Biochemist: The target is the twitching motility response regulator PilH from Breoghania: MATALIVDDDPDWLTLIEIVLGKEGMGTMKCTEGRGAFDVARMEHPDLIILDVFMPGVDGFQLLWQLQNTPETKEIPIVMVSSRDSVMDVSWGERLGAFTYISKNAPFKELAPLLAEAASAALSAAAQDRMSDAG

The starting nanobody, numbered sequentially along its chain, is: EVQLVESGGGVVQPGGSLRLSCAASGSIRDMDILAWYRQAPGKQRELVALIISEDYEGSADSVKGRFTISRVNAKDTVYLQMNSLRPEDTALYYCYMNRETGSSSDQYWGQGTLVTVSS

The predicted pose of the binder on its target:
Amino acid sequence: MATALIVDDDPDWLTLIEIVLGKEGMGTMKCTEGRGAFDVARMEHPDLIILDVFMPGVDGFQLLWQLQNTPETKEIPIVMVSSRDSVMDVSWGERLGAFTYISKNAPFKELAPLLAEAASAALSAAAQDRMSDAG
Amino acid sequence: EVQLVESGGGVVQPGGSLRLSCAASGSIRDMDILAWYRQAPGKQRELVALIISEDYEGSADSVKGRFTISRVNAKDTVYLQMNSLRPEDTALYYCYMNRETGSSSDQYWGQGTLVTVSS
């Protein structure tokens, strides 16, 4: 069973994302603080990270960069889910290595299947890369 | 304009069950979110369970496996079945519904029904 780390300071969003991913058969770990998220990712090695940009005291783009530039966590695919969704924000997340970027401003009926699809796609892509790299 | 009225709260012993009802004054068929929230004294309101459209439903970790949300569109009613109740489930329980239309969202809250779990 694949496990996702959900990083968001809003407990309602943590629950919403968990429900969507749980329908896809995923387990979840939840983190309300960005700094704690890096340590959890290093220690627990989740198969996927769902990451918000706006969190008190932590810039989610900076956390994305840190995860992508740390050997222990760089292979973990990251899906951004954030209300910060300008063209520049999305482009920045993509350049920093996010697998994809999903707006919290989308209607929930559109957001939920987008998230489910993105999570499944991210897990599939990471599994193929690990198989190729391992030989 | 939709009004929501919760019912079914009460006092129950640990391990007991309750079923909450949320009657809407209008159709719930087109709602995008149907949910139950709760708020214990001195704590922030938290999401307990939700249905997104008709595709996703589930409950928060704190109540997973014990609480189940359901809907009956013909009655314009949403339910919360609460089993294996614990003292920490004591709270005011609110029904919530949301209808999204393009860039706007209509949100509806009930007044709440009190659940007390104590011996």

Structural biologist: All structures and binding effects here are computed predictions, untested by experiment.

Biochemist: The first round changes the binder's aspartate 32 to asparagine. What happens?

Structural biologist: Asp32, in CDR1, lies against the target's Lys109 and forms a salt bridge with it. The mutant ranks far worse, with no reliable binding pose. Asparagine is similar in size but neutral, so the charge probably matters.

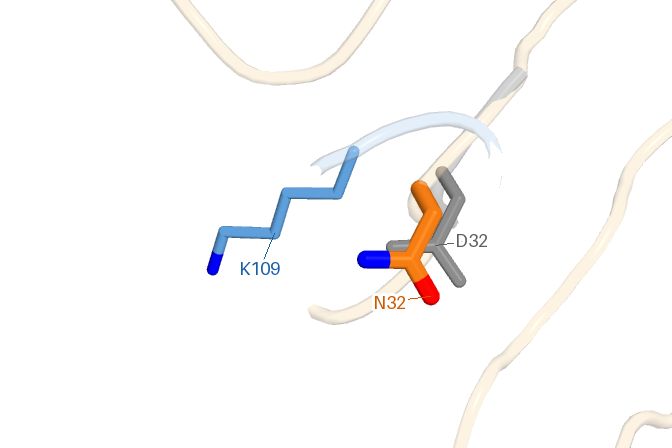
Aspartate 32 to asparagine beside Lys109, with the old side chain gray, the new one orange and target residues blue. Dashes in these pictures mark polar contacts in a single prediction; the description keeps to bonds found in a majority of the models.

Biochemist: What about glycine 58 to tyrosine?

Structural biologist: Gly58, in CDR2, just grazes the target's Ile19. Tyrosine is expected to hurt greatly, and the binder's placement becomes uncertain. There may be no room for a ring.

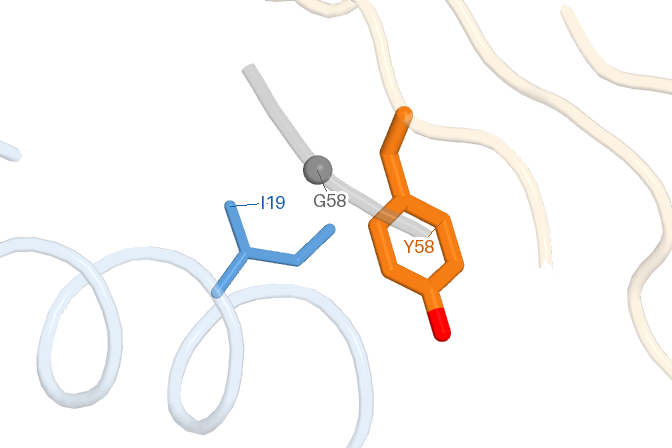
Glycine 58 to tyrosine, with target Ile19.

Biochemist: And next door, glutamate 57 to alanine?

Structural biologist: Glu57 also only brushes the target's Ile19. The ranking hardly moves. Alanine keeps that faint contact, suggesting the acidic side chain contributes little. The starting design remains the template, the best so far.

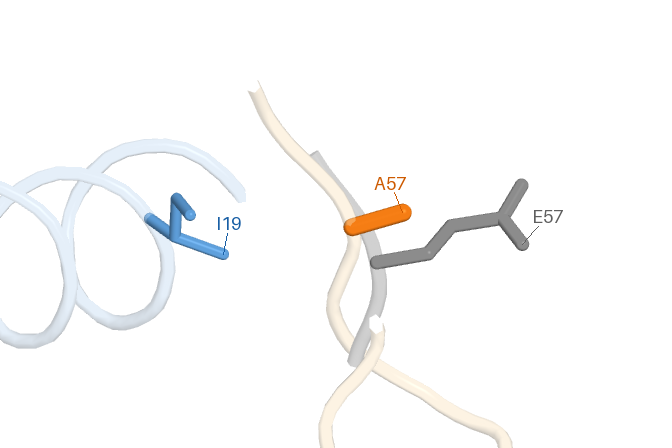
Glutamate 57 to alanine, with target Ile19.

Biochemist: How does glycine 58 to methionine fare?

Structural biologist: Replacing the glycine that skims the target's Ile19 again ranks far worse, leaving no dependable pose. Since a flexible chain fails as a ring does, the position probably needs glycine's small size or backbone freedom.

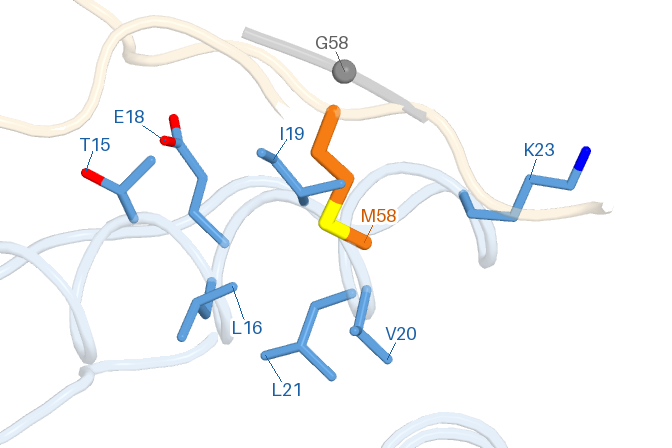
Glycine 58 to methionine, laid onto the earlier pose, with target residues including Thr15, Glu18 and Ile19.

Biochemist: What does serine 53 to leucine do?

Structural biologist: Ser53, in CDR2, has marginal contact with the target's Lys109. Predicted binding is about the same. Leucine rests against Lys109, and the binder's Glu100 gains a backbone hydrogen bond to that lysine, but its Tyr56 loses contact with target Pro113. These changes may cancel, and the mutation is not kept.

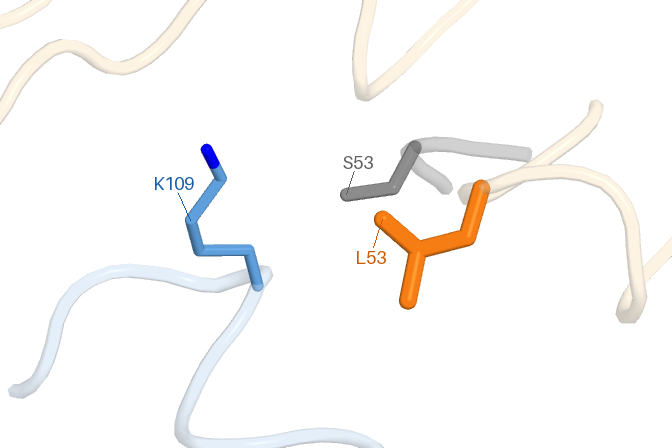
Serine 53 to leucine, with target Lys109.

Biochemist: And tyrosine 56 to phenylalanine?

Structural biologist: Tyr56, in CDR2, nestles among the target's Val20, Lys23, Ala112 and Pro113, spanning two helices. The mutant is predicted to bind much more weakly and cannot be placed reliably. Only the hydroxyl is removed, so it seems important, though no specific hydrogen bond explains why.

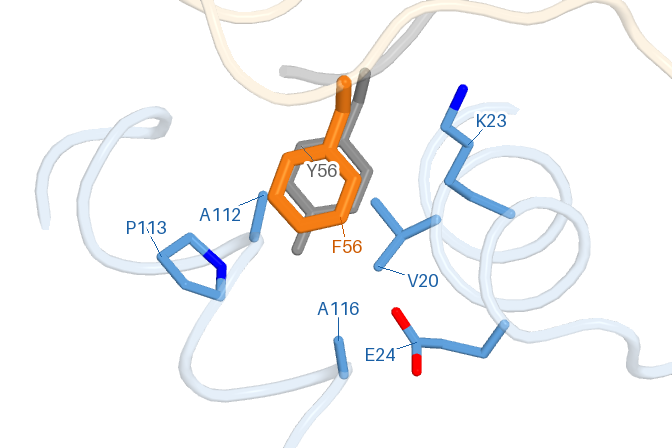
Tyrosine 56 to phenylalanine, with target residues including Val20, Lys23, Ala112 and Pro113.

Biochemist: In CDR3, what about glycine 102 to asparagine?

Structural biologist: Gly102 makes no lasting contact with the target. This round ranks level with the template, which stays. Asparagine makes no lasting contact either, which probably explains the tolerance despite small shifts elsewhere.

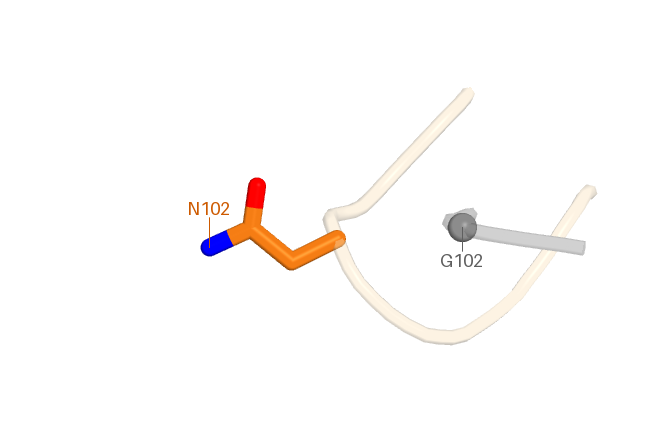
Glycine 102 to asparagine, with no target residue near enough to draw.

Biochemist: What comes of asparagine 98 to isoleucine?

Structural biologist: Asn98, also in CDR3, has no consistent partner on the target. The mutant ranks better and becomes the template. Isoleucine reaches the target's Phe108, plausibly covering the ring with nonpolar surface. Elsewhere, the binder's Ile52 gains contact with target Leu16, and its Tyr37 gains a hydrogen bond to target Asp12 as its Leu47 loses a backbone one.

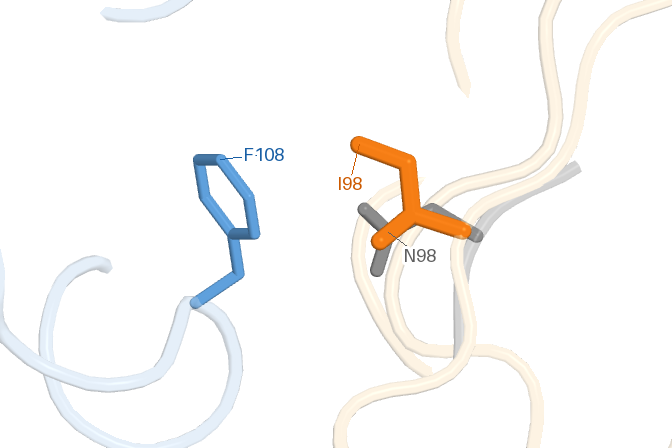
Asparagine 98 to isoleucine, with target Phe108.

Biochemist: And glutamate 100 to glutamine, in the same loop?

Structural biologist: Glu100 sits against the target's Pro107 and hydrogen bonds to the backbone of Phe108. Glutamine is expected to help, and joins Ile98 in the template. It keeps both contacts and also leans on Phe108. A neutral amide is probably easier to bury beside these nonpolar residues than a charge.

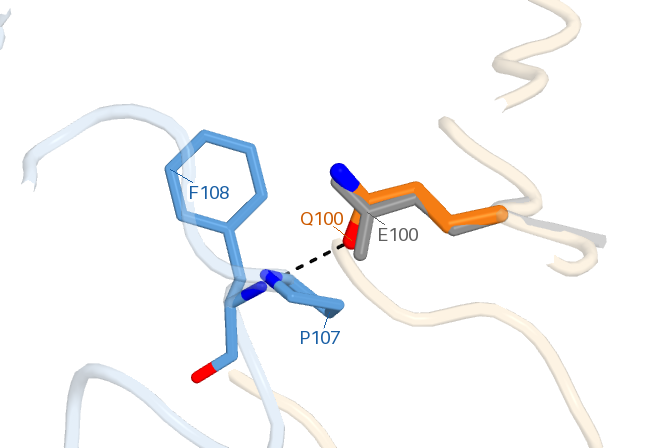
Glutamate 100 to glutamine, with target Pro107 and Phe108.

Biochemist: How about isoleucine 52 to threonine?

Structural biologist: Ile52, in CDR2, now touches the target's Leu16, Phe108 and Ala112. Threonine ranks far worse, and no convincing pose emerges. A smaller, polar side chain likely fills this hydrophobic patch poorly.

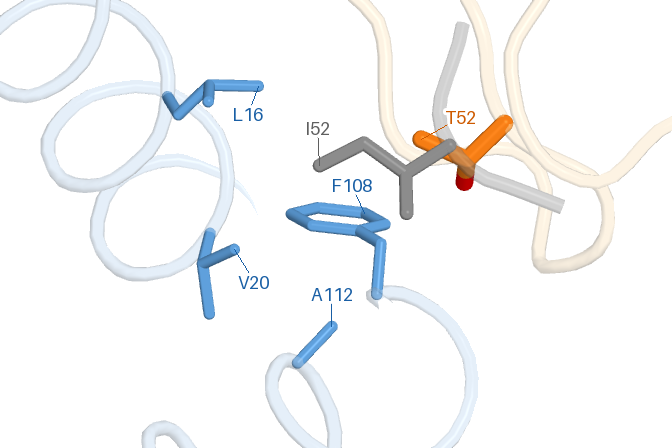
Isoleucine 52 to threonine, with target Leu16, Val20, Phe108 and Ala112.

Biochemist: What happens with tyrosine 56 to methionine?

Structural biologist: In this template, Tyr56 contacts the target's Val20, Lys23 and Ala112. Predicted binding is much weaker, with the pose in doubt. Methionine lacks both ring and hydroxyl, so hydrophobic bulk alone appears insufficient.

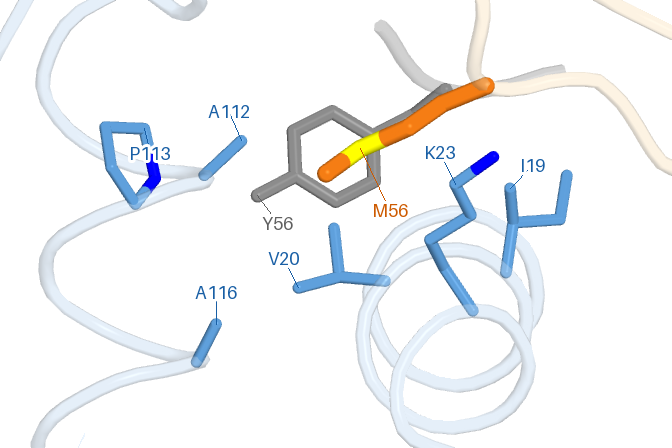
Tyrosine 56 to methionine, with target residues including Val20, Lys23 and Ala112.

Biochemist: And leucine 50 to isoleucine?

Structural biologist: Leu50, in CDR2, presses against the target's Leu16 and Ile19. Its isomer ranks far worse. Isoleucine keeps Leu16 but loses Ile19, suggesting that branching closer to the backbone spoils the fit against this helix.

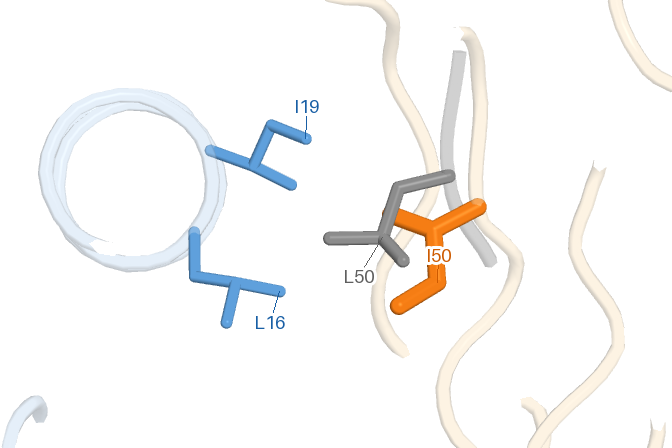
Leucine 50 to isoleucine, with target Leu16 and Ile19.

Biochemist: What does serine 59 to threonine do?

Structural biologist: Ser59, in CDR2, lightly touches the target's Thr15, Glu18 and Ile19. The mutation is expected to hurt. Threonine makes the same faint contacts, so they do not explain the loss.

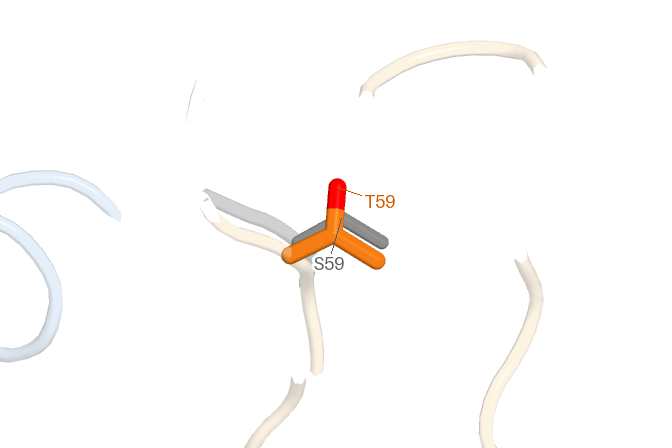
Serine 59 to threonine, with no target residue near enough to draw.

Biochemist: And serine 59 to glycine?

Structural biologist: The serine skirts those same three target residues, and glycine ranks far worse. Only the slight contact with Glu18 disappears. With both a larger and a smaller residue disfavored, serine may be supporting the binder's local shape.

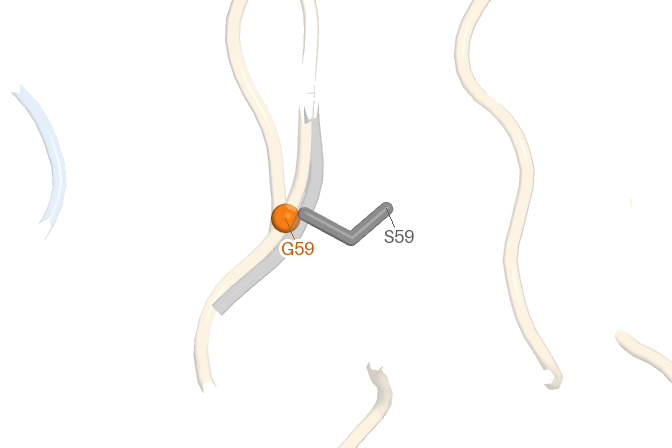
Serine 59 to glycine, with no target residue near enough to draw.

Biochemist: How does tyrosine 56 to arginine fare?

Structural biologist: Tyr56 still lies on the target's Val20, Lys23 and Ala112. The mutant is predicted to bind far more weakly and has no trustworthy pose. A positive charge near Lys23 may be unwelcome, but all three replacements point to a need for ring and hydroxyl together.

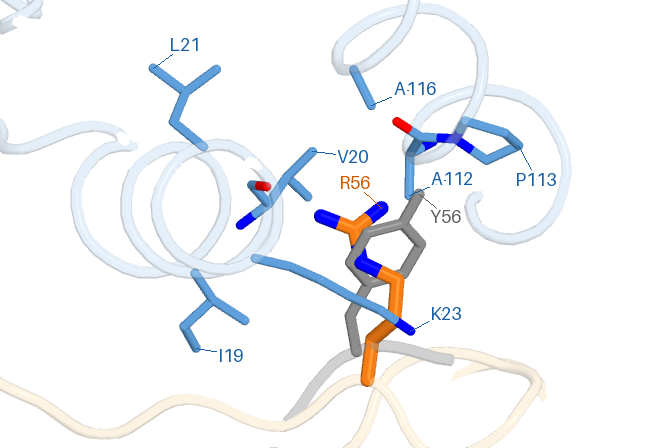
Tyrosine 56 to arginine, laid onto the earlier pose, with target residues including Val20, Lys23 and Ala112.

Biochemist: What about serine 53 to glycine?

Structural biologist: In the current template, Ser53 rests on the target's Lys109. Glycine is predicted to bind more tightly and is carried forward. It only grazes Lys109, so added contact is not the explanation. Since leucine made little difference earlier, side-chain packing seems unimportant here, and glycine may let the loop bend more comfortably.

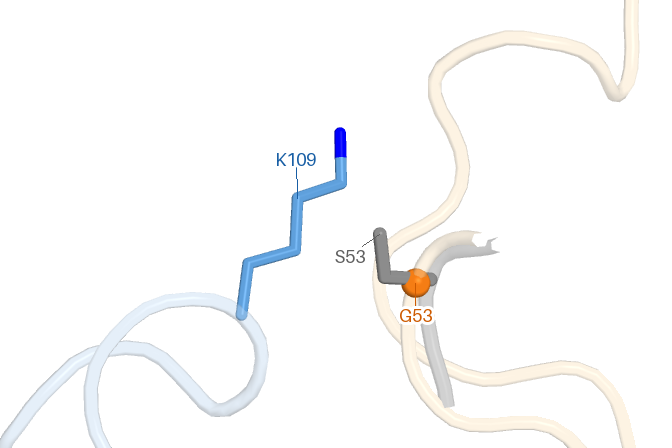
Serine 53 to glycine, with target Lys109.

Biochemist: And leucine 50 to tyrosine?

Structural biologist: Leu50 still meets the target's Leu16 and Ile19. Tyrosine is expected to hurt badly, and the binder has no settled placement. The ring is probably too large for a spot where even isoleucine seems to fit poorly.

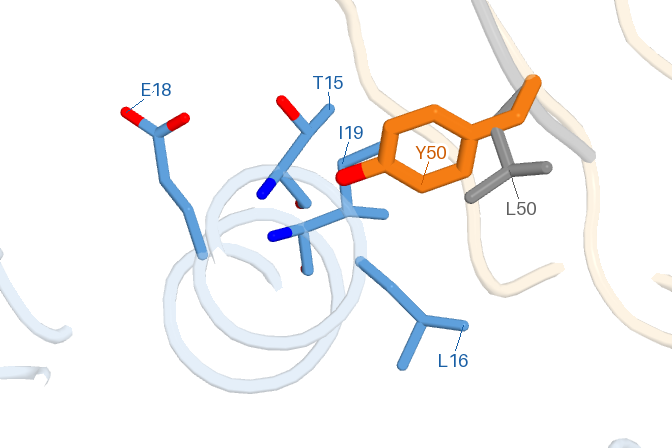
Leucine 50 to tyrosine, laid onto the earlier pose, with target Thr15, Leu16, Glu18 and Ile19.

Biochemist: Which design ranks best overall?

Structural biologist: The one combining asparagine 98 to isoleucine, glutamate 100 to glutamine and serine 53 to glycine. It ranks far better than the start, and its interface is confidently predicted. Its sequence is: EVQLVESGGGVVQPGGSLRLSCAASGSIRDMDILAWYRQAPGKQRELVALIIGEDYEGSADSVKGRFTISRVNAKDTVYLQMNSLRPEDTALYYCYMIRQTGSSSDQYWGQGTLVTVSS

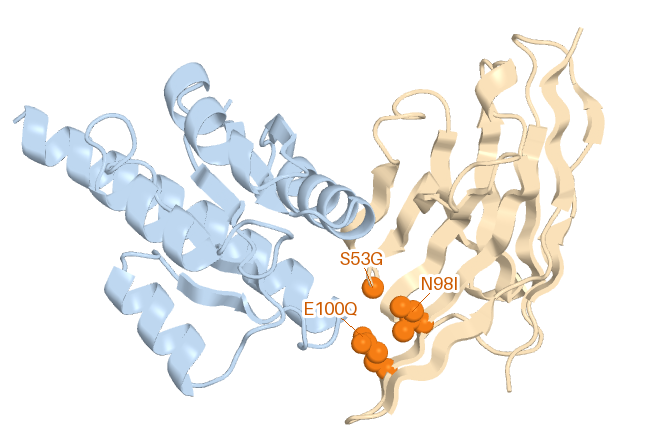
The whole final complex, with the target pale blue, the binder pale orange and the changed side chains as orange spheres.

Biochemist: So what does this target want from a binder?

Structural biologist: The predictions favor closely fitted nonpolar side chains over the target's Leu16, Ile19 and Phe108. The binder's Leu50 and Ile52 supply much of that cover, with Ile33 and Ile98 also meeting Phe108. Neutral Gln100 is preferred to glutamate beside that ring, where it hydrogen bonds to the target's backbone. Position 56 favors tyrosine, bridging the target's Val20 and Lys23 on one helix and Ala112 and Pro113 on another.

Around this core, the binder's Asp32 is preferred to asparagine beside target Lys109, although the final model shows packing there without the original salt bridge. In the framework, Tyr37 and Leu47 meet target Asp12, while Asp61 and Lys64 form salt bridges with target Lys30 and Glu18, respectively. No round tests those framework contacts.

The binder's CDR2 does best with glycine at 53 and 58 and serine at 59, whereas positions 57 and 102 each tolerate the one substitution tried. The predictions argue against bulk at 58, a small polar residue at 52, and even conservative swaps at 32, 50, 56 and 59.